# Side-chain swaps in a nanobody against an Acinetobacter HTH protein

The target is a DNA-binding helix-turn-helix (HTH) domain-containing protein from Acinetobacter, possibly a single domain of it.

Target sequence: MAQKVATPLIQVDPAVFTRFIQENDGAVRGLLLSQLEDILIQGCMAVYGNNQTRIAEALGVNRGTLRTRMKELGYIGL

Starting nanobody: EVQLVESGGGLVQAGGSLRLFCAASGFSLLPYGMAWLRQAPGKRREWVALISVTGFAQYADSVKDRFTISRDNAKNTVSLQMNSLKPEDTAIYFCARYDSEDRPLWGQGTQVTVSS

Structure prediction before any mutation:
């Protein structure tokens, strides 16, 4: 009995990704992680609202870490 | 040197429009959320608009539907389009970047004056 290999949620075009790496030398990791983290927070807000406790639980991080990242990513300005 | 420089302020009649610009130098805006804040004489500095790394925008209730924050990552700038201006919008406007420390980077500000 053979099981299908699950398709990854994130897929990239190799040619596009090569260009991205070349154009953003020295900053690739930070740029991608910030964008993904932004998308994750947006998605959790759509599901849970502005409930930081629930968002932190969903993301598997503590509230302090989430709040710091939300400030840096531009979701709270206090 | 790392800095933010605001521009585009000036004198405008009530009901008018202005567009503010914020240019970052010495660092890339790309991985950071950005904000506009303002400070009227004798008042505390208050946030006006926030924009996330991917462009999700949030506004203070007092400016919602009148102001639009946007970012141009290619030009390394953030802007604030201000429409239907009111005398109470008179303030020095600051562009800000937050980081993991509680010490935002911001510029010198640009004066906006709205005459009745």
């Amino acid at each position: 009995m053979a099981q299908k290999v699950a398709t990854p949620l994130i897929q990239v075009d190799p040619a596009v990704f090569t260009r991205f790496i070349q154009e953003n030398d020295g900053a690739v990791r930070g740029l991608l992680l910030s964008q993904l983290e932004d998308i994750l927070i947006q998605g959790c807000m759509a599901v849970y609202g502005n409930n930081q406790t629930r968002i932190a639980e969903a993301l598997g991080v503590n509230r302090g870490t989430l709040r710091t990242r939300m400030k840096e990513l531009g979701y709270i300005g206090l | 040197e790392v800095q933010l420089v605001e521009s585009g302020g000036g004198l405008v009649q009530a009901g008018g429009s202005l567009r503010l610009f914020c240019a970052a130098s010495g660092f890339s805006l790309l991985p950071y959320g950005m904000a506009w804040l303002r400070q009227a004489p004798g008042k505390r500095r208050e946030w006006v608009a926030l924009i996330s790394v991917t462009g999700f925008a949030q506004y203070a209730d007092s400016v919602k539907d009148r102001f639009t924050i946007s970012r141009d990552n290619a030009k390394n700038t953030v802007s604030l389009q201000m429409n239907s201006l009111k005398p109470e919008d008179t303030a020095i406007y600051f562009c800000a970047r937050y980081d993991s420390e509680d010490r935002p980077l911001w510029g010198q500000g640009t004066q906006v004056t709205v005459s009745s």

The target site combines helical residues, including L31, D38, Q42 and K71 to L73, with the tail from G74 to L78. Numbering is sequential along each chain and follows no antibody scheme.

All structures and binding changes here come from computation, not measurement. Each mutant is made from the baseline, the best nanobody so far, and its swaps are carried forward only if predicted binding improves.

## 1. Q58->W

After Q58->W, the predicted affinity for the target is lower. A large indole replaces a polar amide in CDR2, the second binding loop. Neither the starting nanobody nor this mutant docks reliably, so contacts cannot explain the loss.

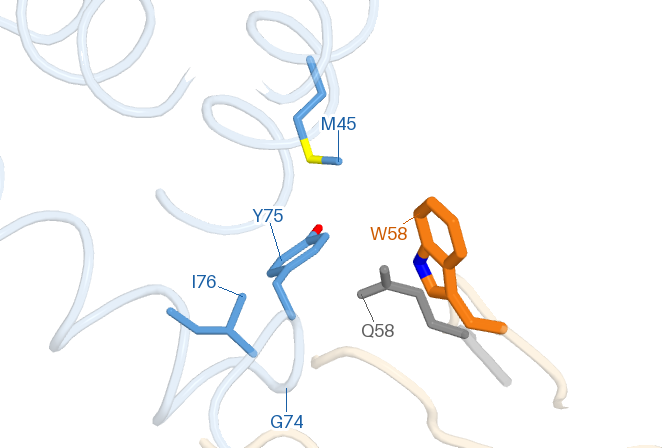
Q58->W, with the old side chain gray, the new one orange, and target M45, G74, Y75 and I76 blue. Each close-up shows one of several predicted models, with close polar atoms joined by dashes; the text goes by what most predictions agree on, which may be fewer bonds.

## 2. S52->I/T54->K

The verdict on S52->I/T54->K is weaker predicted binding. Two small CDR2 hydroxyl residues give way to a branched hydrocarbon and a long cation. The pose remains uncertain, and either swap could be responsible.

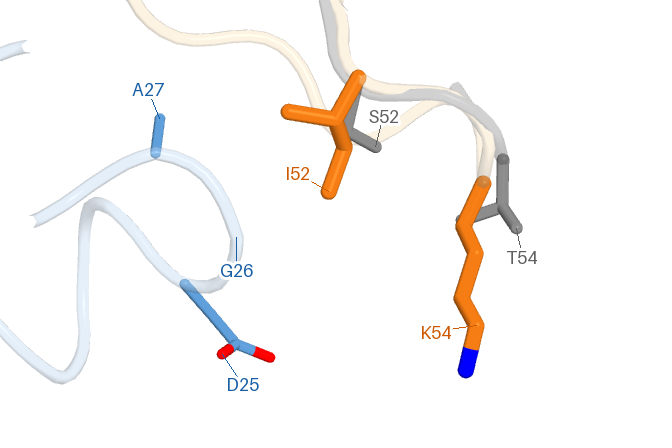
S52->I/T54->K near target D25, G26 and A27, with the old binder superposed on the new pose.

## 3. Y98->K

For the Y98->K mutant, computed affinity holds steady. Trading an aromatic ring for a flexible, charged chain in CDR3 leaves the binding mode unresolved.

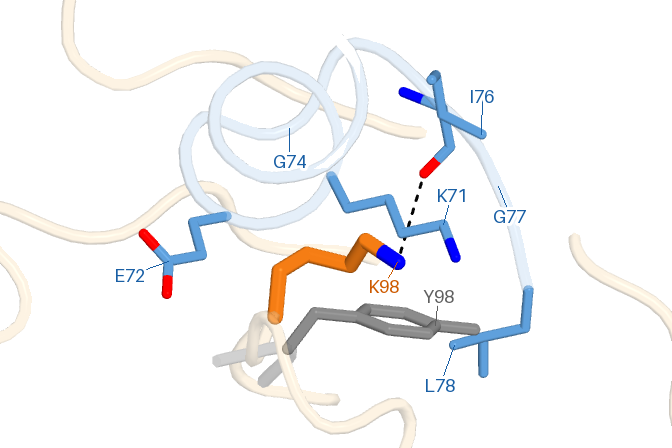
Y98->K with target K71, E72, I76 and L78.

## 4. F56->D

As for F56->D, the nanobody is expected to bind more loosely. Losing a hydrophobic CDR2 ring for a carboxylate, which is costly to bury, may be the cause, though no dependable pose confirms this.

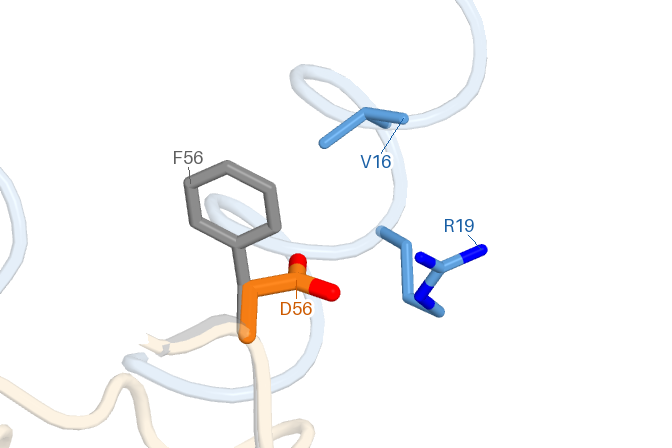
F56->D near target V16 and R19, with the old binder superposed.

## 5. Y98->S

Against the target, Y98->S is predicted to perform on par with the baseline. The new CDR3 serine hydrogen-bonds to the backbone of target K71 and touches target L78. Although the pose is now defined, the baseline keeps its tyrosine.

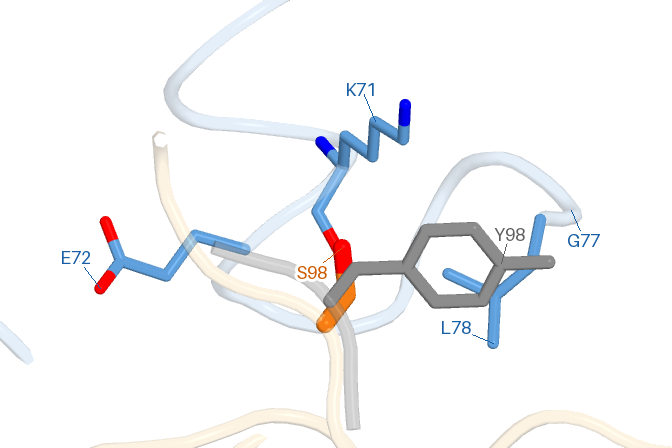
Y98->S with target K71, E72, G77 and L78.

## 6. S52->M/T54->Y

After S52->M/T54->Y, modelled affinity is lower. No trustworthy pose emerges, but this second loss from enlarging both CDR2 residues suggests that at least one is better left small.

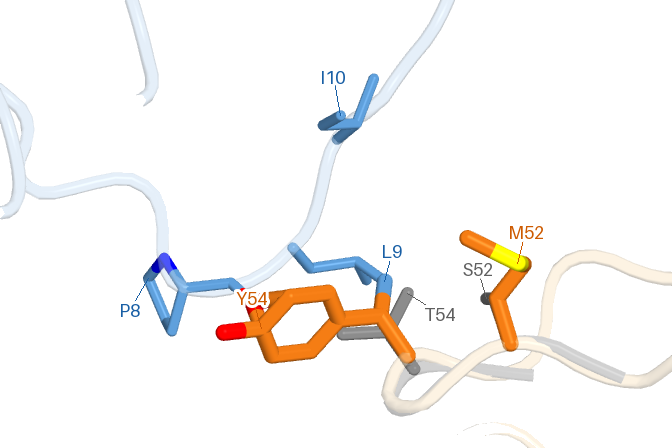
S52->M/T54->Y near target P8, L9 and I10, with the old binder superposed.

## 7. G33->K/L50->I

With G33->K/L50->I, the prediction is poorer binding. CDR1 gains a long charged side chain where it had none, while a CDR2 side chain branches closer to the backbone. The effects cannot be separated, and placement stays uncertain.

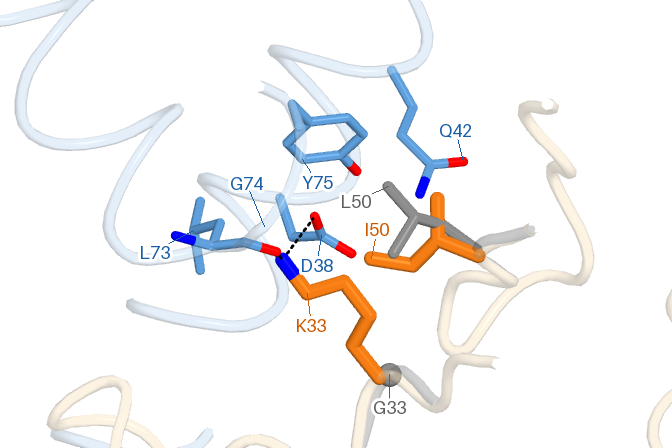
G33->K/L50->I near target D38, Q42 and Y75, with the old binder superposed.

## 8. Y32->R/S52->Q

For Y32->R/S52->Q, predicted affinity declines. CDR1 exchanges a ring for a cation, and CDR2 position 52 grows again. Without a credible pose, the cause stays open.

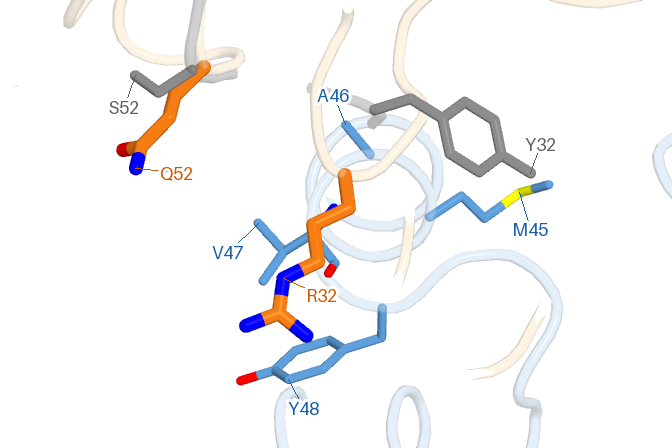
Y32->R/S52->Q near target M45 to Y48, with the old binder superposed.

## 9. E101->D/D102->G

Given E101->D/D102->G, the nanobody is expected to bind more tightly, and this mutant becomes the baseline. It adopts a defined pose, yet neither CDR3 residue contacts the target consistently. The benefit may be indirect, through reduced negative charge or a loop that turns more easily, and neither swap can be credited alone.

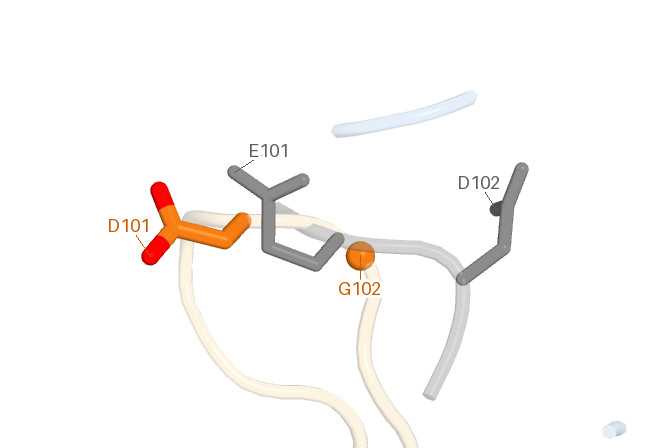
E101->D/D102->G with the old binder superposed and no target residue close enough to draw.

## 10. V53->T

Against the target, V53->T is predicted to perform worse than the baseline. In CDR2, V53 nestles among target S34, Q35, D38 and L73, and its backbone hydrogen-bonds to the last two. Threonine has nearly the same shape, yet the pose becomes uncertain, suggesting that this niche prefers a methyl group to a hydroxyl.

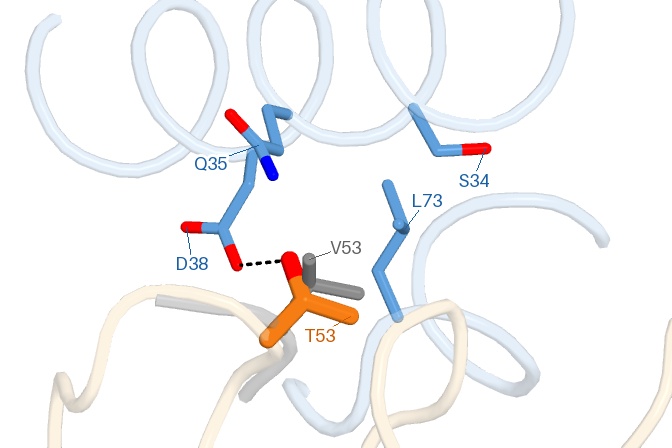
V53->T with target S34, Q35, D38 and L73.

## 11. P104->I

After P104->I, computed affinity is about the same. Either CDR3 residue offers target L78 a nonpolar surface. Binder A35 also reaches that leucine now, while binder Y32 loses target E72, changes that may offset each other.

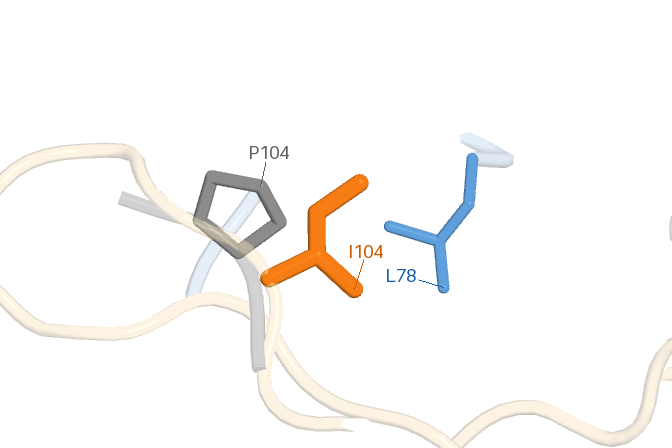
P104->I with target L78.

## 12. L50->S

The result for L50->S is better predicted binding, and the swap joins the baseline. The CDR2 leucine lies against target Y75, I76 and G77, whereas serine hydrogen-bonds to the backbone of target G74.

The neighbours rearrange too. Binder W47 and Y98 gain contact with target I76, while target L78 leaves binder L37 and Y98 for binder Q58, which loses its hydrogen bond to the backbone of target Y75. A small polar residue plausibly satisfies the tail's backbone while giving the tail room to settle.

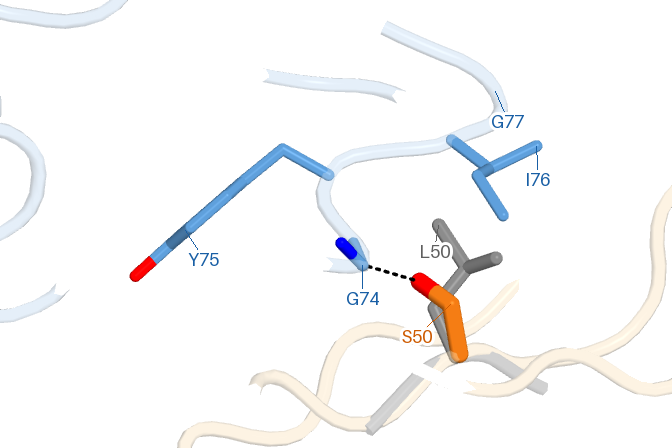
L50->S with target G74 to G77.

## 13. S50->Y/S100->L

For S50->Y/S100->L, predicted affinity declines sharply. In the baseline, S50 hydrogen-bonds to target G74, and the backbone of CDR3 S100 to target E72. The mutant cannot be placed reliably. Tyrosine may crowd the target's tail, although the leucine could also contribute.

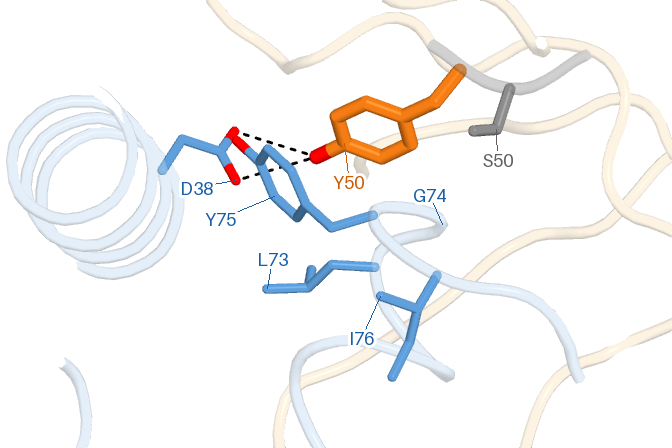
S50->Y with target D38 and L73 to I76.

## 14. F56->Y

As for F56->Y, the mutant is expected to bind much like the baseline. The CDR2 ring still rests on target Q42 and Y75 and now also meets target M45. The added hydroxyl appears tolerated but brings no clear advantage.

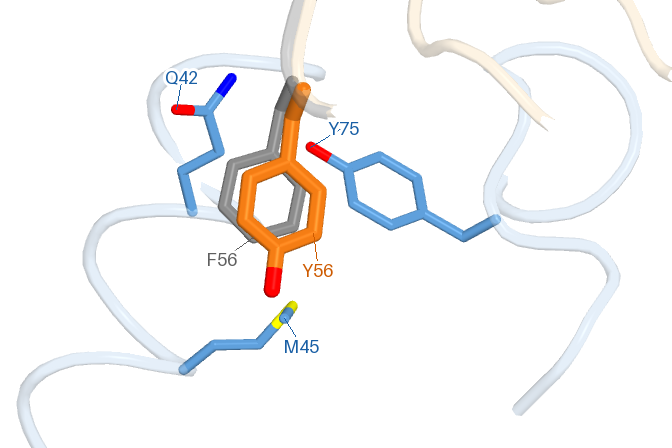
F56->Y with target Q42, M45 and Y75.

## 15. P31->L/G102->D

Against the target, P31->L/G102->D is predicted to perform far worse than the baseline. CDR1 P31 contacts target L31 and makes a backbone hydrogen bond to target S34, while CDR3 G102 only grazes target T68 and K71. The mutant loses the defined pose. Restoring aspartate may undo the earlier CDR3 gain, but its effect is not isolated.

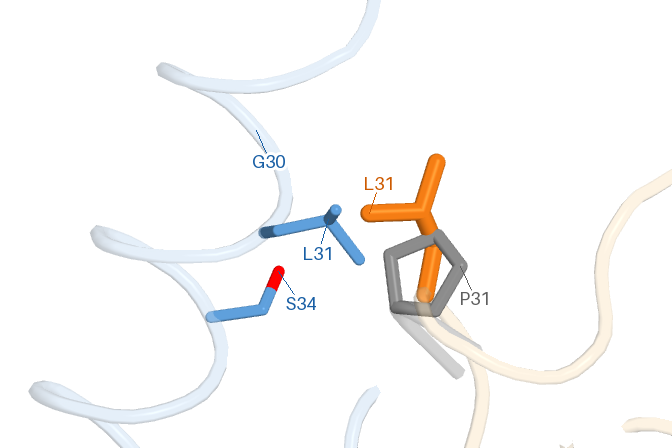
P31->L with target G30, L31 and S34.

## 16. Y98->S

After Y98->S on the present baseline, modelled affinity is much lower. Serine hydrogen-bonds to the backbone of target K71 but gives up the ring's packing against target K71 and I76. Binder W47 also loses target I76, and binder S50 its bond to target G74. The same swap is neutral in mutant 5, so the ring apparently matters once the surrounding interface has formed.

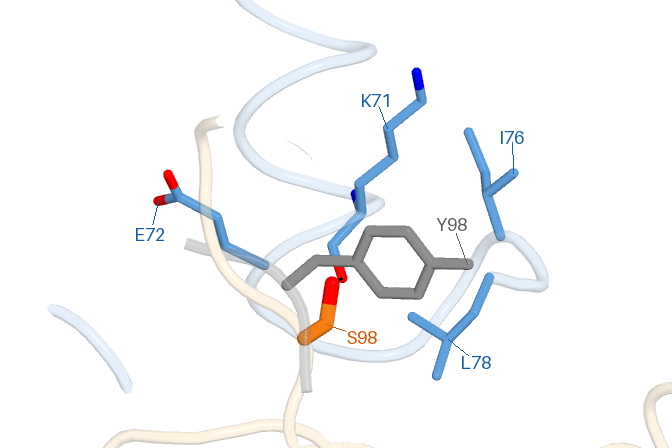
Y98->S with target K71, E72, I76 and L78.

## 17. S100->N

With S100->N, the prediction is roughly unchanged binding. This CDR3 position keeps its backbone hydrogen bond to target E72 and adds a hydrogen bond to target R69. The new bond may merely repay the cost of displacing water.

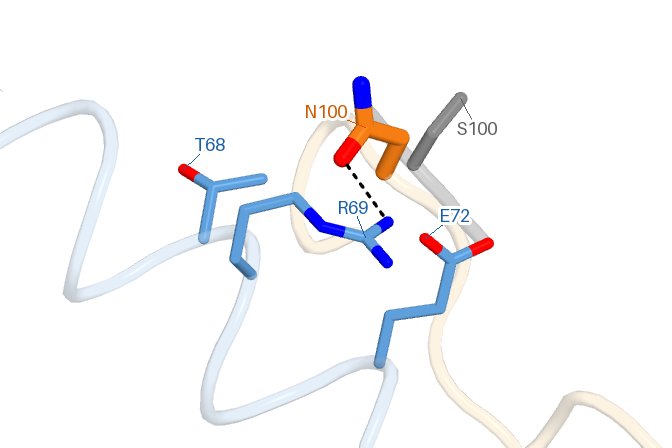
S100->N with target T68, R69 and E72.

## 18. P31->W

For P31->W, predicted affinity improves, and the swap is kept. Proline touches target L31, whereas the indole spreads from CDR1 across target A27, G30 and L31. Small alanine and glycine residues probably leave a shallow helical surface suited to a broad ring.

That gain apparently outweighs several losses: the backbone bond from position 31 to target S34, binder V53's packing against target S34 and Q35, and binder Q58's contact with target L78.

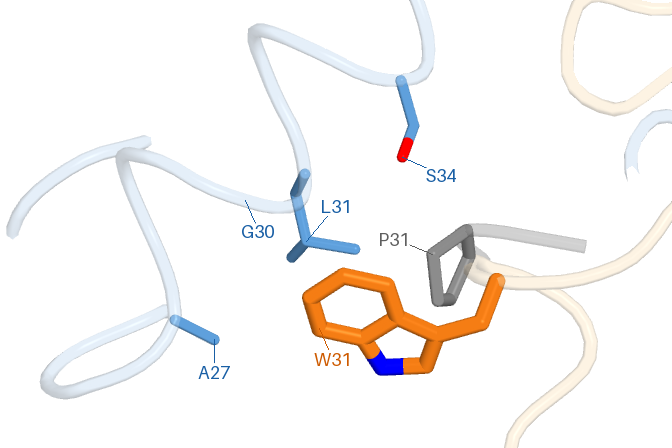
P31->W with target A27, G30, L31 and S34.

## The resulting nanobody

The best design carries P31->W/L50->S/E101->D/D102->G and is predicted to bind far better than the start, with a confidently modelled interface.

Final sequence: EVQLVESGGGLVQAGGSLRLFCAASGFSLLWYGMAWLRQAPGKRREWVASISVTGFAQYADSVKDRFTISRDNAKNTVSLQMNSLKPEDTAIYFCARYDSDGRPLWGQGTQVTVSS

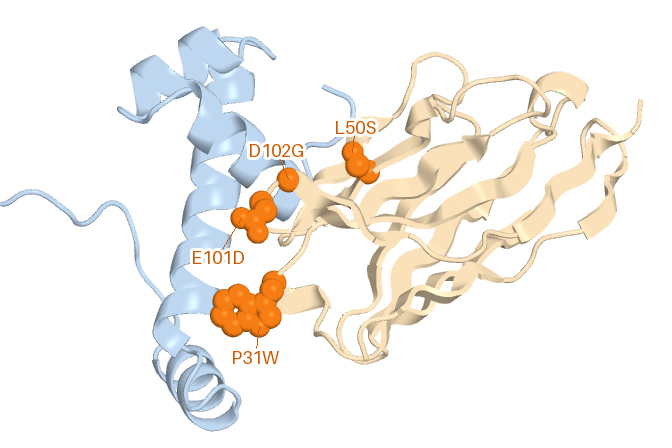
The final complex, with the target pale blue, the binder pale orange and side chains that differ from the start as orange spheres.

## What this target wants

The predictions favor aromatic and nonpolar surfaces across the site. Binder L30 and W31 cover the helix around target L31, and binder V53 sits against target D38 and L73. Binder Y32 meets target E72, and either phenylalanine or tyrosine at binder position 56 covers target Q42 and Y75. Binder A35, W47 and Y98 gather around target I76.

Between these surfaces, the predictions favor small residues that hydrogen-bond. Binder S50 engages the backbone of target G74 and I76, and binder G33 pairs backbone to backbone with target E72. Binder S52 and T54 bond to target D38, with the threonine also reaching target Q42. In CDR3, D101 and G102 are favored as a pair despite little direct contact.

The models argue against a hydroxyl at binder position 53, an acid at 56 and, once the interface has formed, serine at 98. Bulk at 33, 50, 52 or 54 and aspartate at 102 also look unfavorable, though that evidence comes largely from paired swaps.